# Fitting a minibinder to a PTS subunit IIA

The starting design is a 70-residue minibinder that lays its first and third helices against a helical face of the target, PTS lactose/cellobiose transporter subunit IIA from Gammaproteobacteria.

Target: MDNSEMEGLLIELITNAGEARSCAMQALYTARENKWQEVDECLRQAKQAVREAHKIQTRLIGMDEGEGKVKVTLITVHAQDHLMNALLCLDLAEEIIVLRKEIAVSQ

Starting design: QNSLREGVRIIAYIADLSKINPEEAVKLAKYYLKKVEDDDDDDDSEEDREILIKALKKLLRNAKREARMQ

The predicted pose of the binder on its target:
Amino acid sequence: MDNSEMEGLLIELITNAGEARSCAMQALYTARENKWQEVDECLRQAKQAVREAHKIQTRLIGMDEGEGKVKVTLITVHAQDHLMNALLCLDLAEEIIVLRKEIAVSQ
Amino acid sequence: QNSLREGVRIIAYIADLSKINPEEAVKLAKYYLKKVEDDDDDDDSEEDREILIKALKKLLRNAKREARMQ
Repeated sequence: MDNSEMEGLLIELITNAGEARSCAMQALYTARENKWQEVDECLRQAKQAVREAHKIQTRLIGMDEGEGKVKVTLITVHAQDHLMNALLCLDLAEEIIVLRKEIAVSQ
Repeated sequence: QNSLREGVRIIAYIADLSKINPEEAVKLAKYYLKKVEDDDDDDDSEEDREILIKALKKLLRNAKREARMQ
């Protein structure tokens, strides 16, 4: 496996996961002000970043072939943590936004 | 030299810092972006340099977003 390719994938994984989390958090803060068009845009950006990060993760799993062909280091685990945190953050943000929309309608 | 190996560590550090102190993450992302853009080292591949520039720009955007939520 090419060391440069692996490191490039990890860089993209970390940055796309960070974008997804940051956009999900922005959606939450924006929802406090009932700016629903901006919330929807933030969520679209978050979902797009998750899609890019997932493609990278899928490539990493493919390179490993389920047989440990990809060397796992602390930085590889850390990059995966960024993705998992972003996925959870987006899931929870969407649920909280549903609640805020329901509250806003009932006012 | 293997600038992407160093780049991974820098990217991870800035991404972590963005969650804790986004204003400092903005400063560091700007610093490293300028450093990479100004670096005229013939030993580094242009492809690797472009990967780092793209990543640092995205980190900067993310950190600025986080800082505004403070």

On helix 1, Arg5 forms a salt bridge with target Glu7, Val8 sits against target Leu10, Ile11 and Ile75, and Asp16 hydrogen-bonds to target His78 and His82. Helix 3 follows the target from Ser4 to Tyr29. All structures and outcomes here come from computation, and none has been confirmed by experiment. Each design mutates the best one so far, called the working design, and is compared with it.

## Polar contacts and nearby alanines

Predicted affinity for the A55V, R65N design falls sharply. On helix 3, Ala55 grazes target Ile11 and Thr15, while Arg65 hydrogen-bonds to target Ser22 and lies against Cys23 and Gln26. Valine may crowd its site, or asparagine may be too short, but the complex cannot be modelled reliably enough to tell.

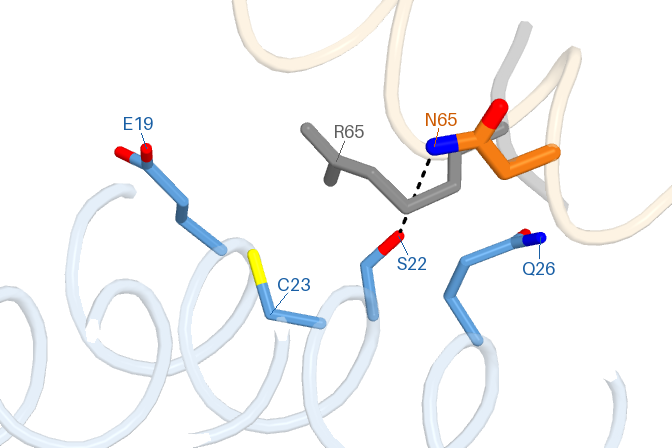
R65N near target Glu19, Ser22, Cys23 and Gln26, with the old side chain gray, the new one orange and target residues blue. Dashes in these pictures mark polar contacts in a single prediction; some don't hold up in repeat predictions, and the text doesn't count them.

Pairing D16H with R65E also greatly weakens predicted binding, again without a dependable structure. Histidine removes the carboxylate that engages the two target histidines, and glutamate reverses the charge near target Glu19. Either could be costly.

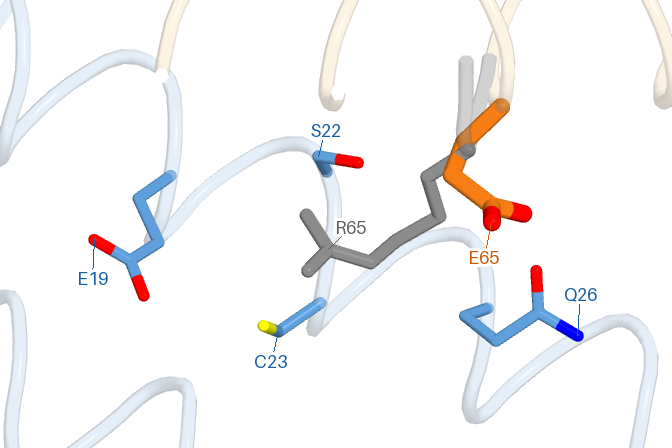
R65E beside target Glu19, Ser22, Cys23 and Gln26.

Modelling suggests that with A15Y the binder loses much of its affinity. Ala15, on helix 1, only brushes target Ile14 and His82. Tyrosine rests on target Ile14, Thr15 and Gly18 and hydrogen-bonds to the Thr15 backbone, but binder Ile11 and Leu59 lose packing. The ring may wedge its neighbors away.

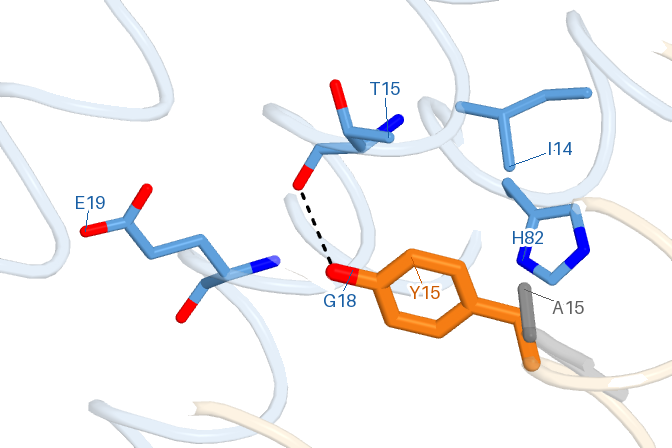
A15Y among target Ile14, Thr15, Gly18, Glu19 and His82.

The complex bearing A12Y, one turn earlier, is expected to be far looser. Ala12 makes glancing contact with target Ile14, Ile75 and His78, whereas tyrosine leans on His78 and hydrogen-bonds to it. Binder Arg61 also takes over Lys58's salt bridge to target Glu19. These contacts do not readily explain the loss.

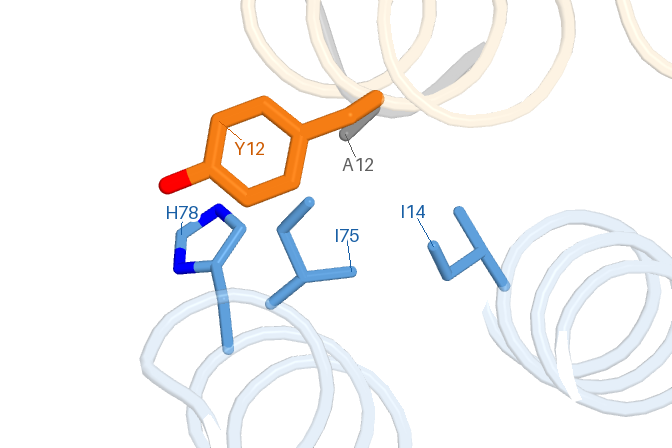
A12Y with target Ile14, Ile75 and His78.

The D16L, I51D design looks like a much weaker binder in the model, with no trustworthy placement on the target. Leucine cannot make Asp16's hydrogen bonds, and aspartate puts a charge where Ile51, on helix 3, skims target Gly8 and Ile11. Both seem poor chemical matches.

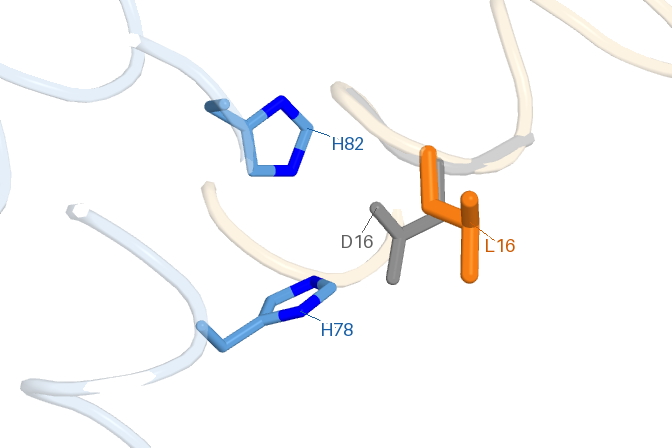
D16L, laid onto the earlier design's pose, beside target His78 and His82.

With A12L and K19V in place, predicted binding is about the same as for the working design. Leu12 settles against target Ile14, Ile75 and His78, so this position can take more than alanine. Val19 keeps lysine's contact with target Arg21 without the like charge. The pair may be individually neutral or may offset each other, and the starting design stays in place.

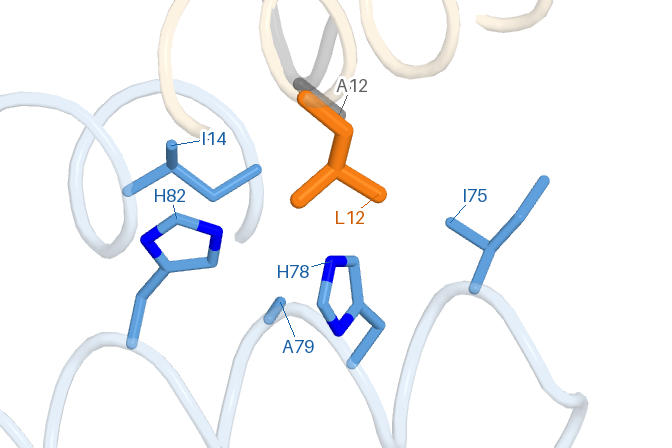
A12L among target Ile14, Ile75, His78, Ala79 and His82.

## Helix 3 along the target

Predicted affinity for the K58V design holds steady. Lys58 lies on target Thr15, hydrogen-bonds to Asn16 and pairs with Glu19, while valine simply touches Thr15 and Glu19. Binder Arg61 picks up the salt bridge, which may compensate. The mutation is not kept.

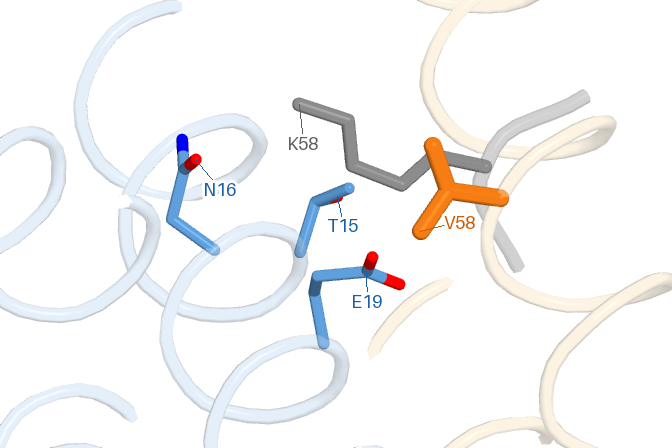
K58V facing target Thr15, Asn16 and Glu19.

I51F improves predicted affinity. Where isoleucine hardly reaches the target, phenylalanine covers Gly8, Ile11 and Glu12. Glycine has no side chain, so it probably leaves a hollow that suits a flat ring. The gain comes even though binder Asp48 loses its hydrogen bond to target Ser4, and this becomes the working design.

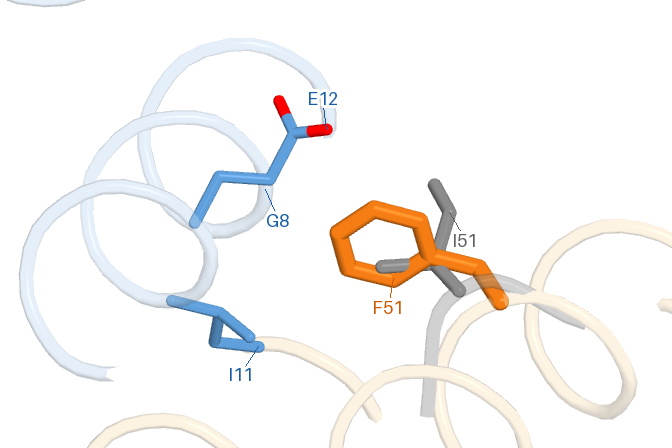
I51F against target Gly8, Ile11 and Glu12.

## Helix 1 and the target's histidines

In the model, combining A15L and D16T costs the binder a great deal of affinity and leaves its position uncertain. Leucine adds bulk beside target Ile14, while threonine removes the charge facing His78 and His82. Their effects cannot be separated.

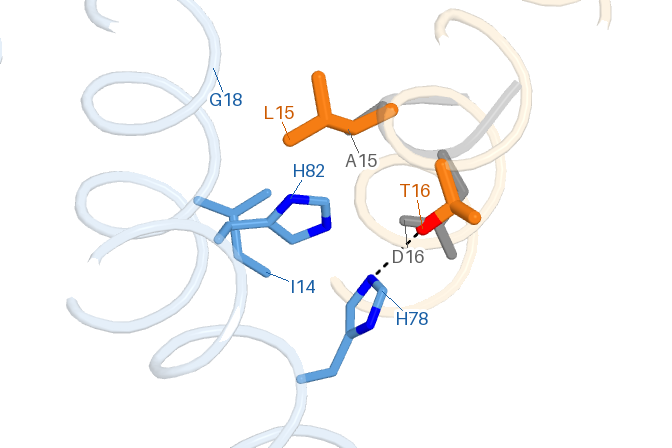
A15L and D16T near target Ile14, Gly18, His78 and His82.

A15I alone is expected to give a far looser complex. Isoleucine presses on target Ile14, but binder Ile11 loses that same partner, and binder Asn62 gives up its hydrogen bond to the target's Thr15 backbone. Together with the tyrosine and leucine designs, this suggests that position 15 has little spare room.

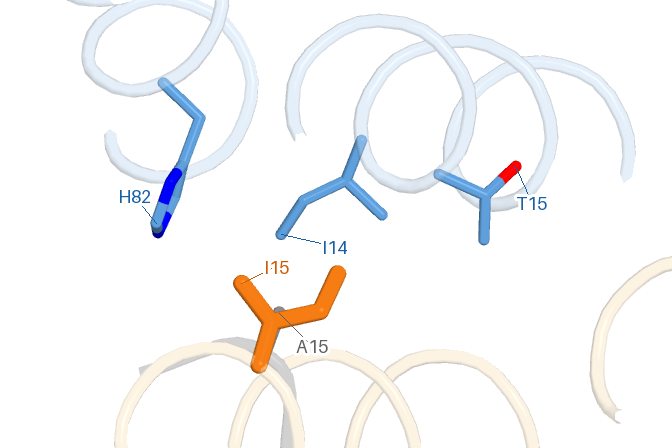
A15I with target Ile14, Thr15 and His82.

The V8I, A12N design is predicted to be a much weaker binder. Ile8 retains valine's hydrophobic partners but loses target Glu7. Asn12 hydrogen-bonds to target His82 while lying against Ile14 and Ile75. Burying a polar amide beside those isoleucines may be expensive, although the mutation at position 8 could also be responsible.

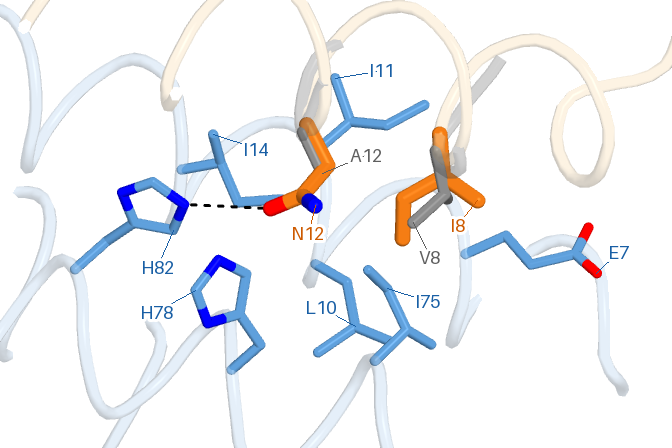
V8I and A12N among target Glu7, Leu10, Ile11, Ile14, Ile75, His78 and His82.

With D16T and K19R in place, predicted binding falls far below that of the working design. Thr16 holds only target His78, where aspartate holds His82 as well. Arg19 adds a hydrogen bond to target Asn85 but remains a positive charge beside Arg21. Every design lacking Asp16 fares badly, which suggests it matters, though each also carries a second mutation.

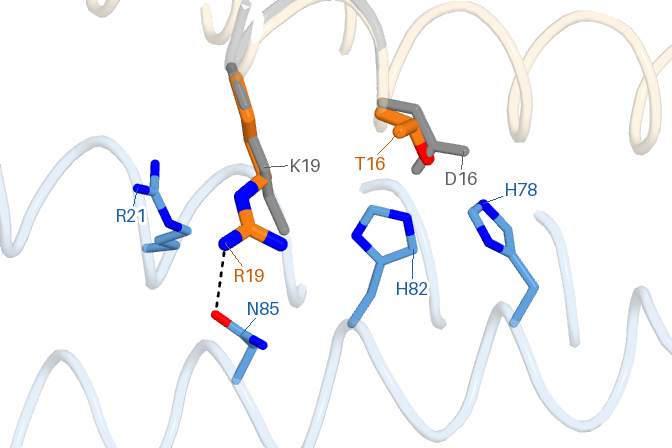
K19R and D16T near target Arg21, His78, His82 and Asn85.

## Packing from target Gly8 to Tyr29

Predicted affinity for the F51W, E66F design drops steeply. Trp51 keeps phenylalanine's three partners and adds a hydrogen bond to target Glu12. On helix 3, Phe66 trades glutamate's salt bridge with target Arg21 for packing on Arg21, Ser22 and Met25. Either ring might be too bulky, but the contacts show no clear cause.

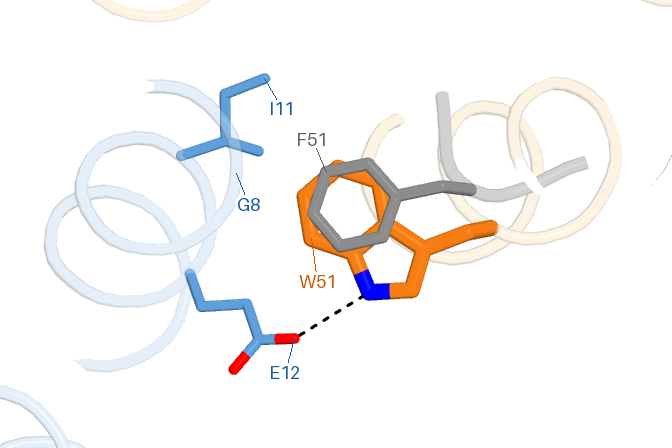
F51W over target Gly8, Ile11 and Glu12.

The binder mutation I11V, on helix 1, leaves predicted affinity essentially as it is. Valine touches target Ile11 and Ile14 just as isoleucine does, so the extra carbon appears dispensable. The working design keeps isoleucine.

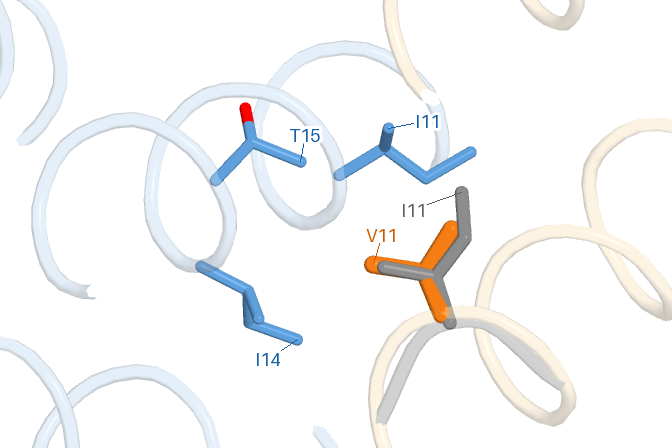
Binder I11V beside target Ile11, Ile14 and Thr15.

Modelling suggests that with V8L and E66M the binder gains affinity. Leu8 meets the same target residues as valine, Glu7, Leu10, Ile11 and Ile75, and may fill the space more fully, although binder Ile11 slips off target Ile14. Met66 gives up the salt bridge to target Arg21, stays on Ser22 and reaches Met25, a natural partner for a flexible, nonpolar chain. Neither mutation can be credited alone, and both join Phe51 in the working design.

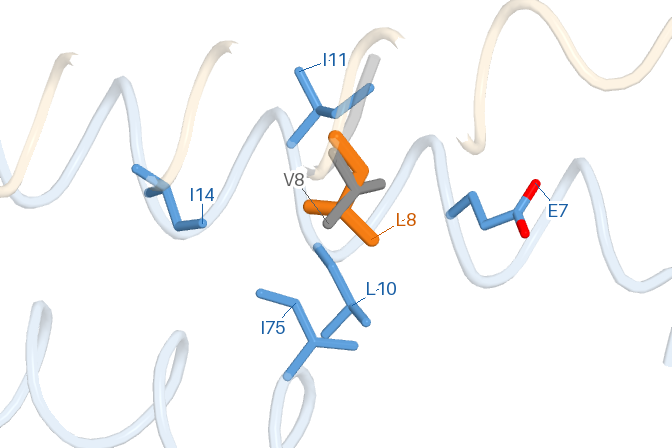
V8L among target Glu7, Leu10, Ile11, Ile14 and Ile75.

The complex bearing M69L is expected to be about as tight as the working design's. At the end of helix 3, leucine covers target Met25, Gln26 and Tyr29 as methionine does, suggesting that either nonpolar shape serves. Met69 stays.

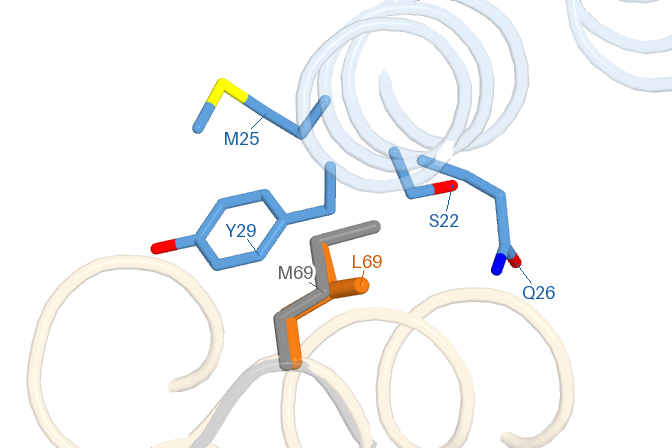
M69L near target Ser22, Met25, Gln26 and Tyr29.

## What the target asks of a binder

The best design carries V8L, I51F and E66M. It has a confidently modelled interface and is predicted to bind far better than the starting design.

Final design: QNSLREGLRIIAYIADLSKINPEEAVKLAKYYLKKVEDDDDDDDSEEDREFLIKALKKLLRNAKRMARMQ

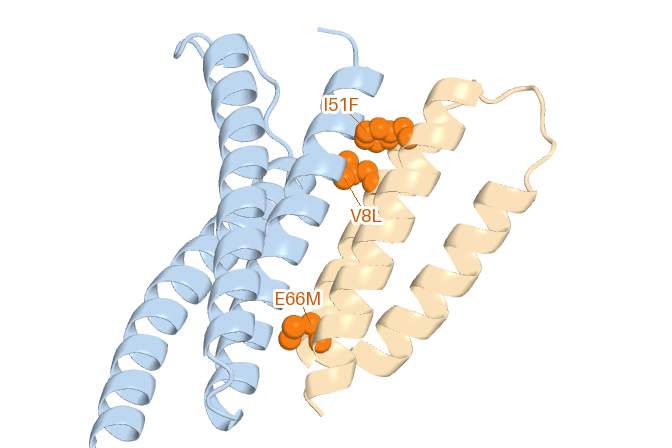
The whole final complex, with the target pale blue, the binder pale orange and side chains that differ from the start as orange spheres.

The predictions favor well-fitted nonpolar side chains. The clearest case is phenylalanine at binder position 51, over target Gly8 and Ile11. Leucine at 8, against target Leu10, Ile11 and Ile75, and methionine at 66, against target Met25, are favored as a pair. Position 11 accepts isoleucine or valine, and 69 accepts methionine or leucine.

Among the binder's polar residues, the predictions support keeping Asp16 at the two histidines and Arg65 at target Ser22 and Gln26, though neither is changed on its own. Arg5 at target Glu7 and Asn62 at the target's Thr15 backbone also carry the final interface but are never mutated. Lys58 appears replaceable, perhaps because Arg61 can stand in.

The models argue against enlarging Ala15 or putting tyrosine at 12, where alanine or leucine looks safer. Asparagine at 12, aspartate or tryptophan at 51 and phenylalanine at 66 are also suspect, on the weaker evidence of paired mutations. An extra hydrogen bond is no guarantee on this surface: several designs add one and still lose much of their predicted affinity.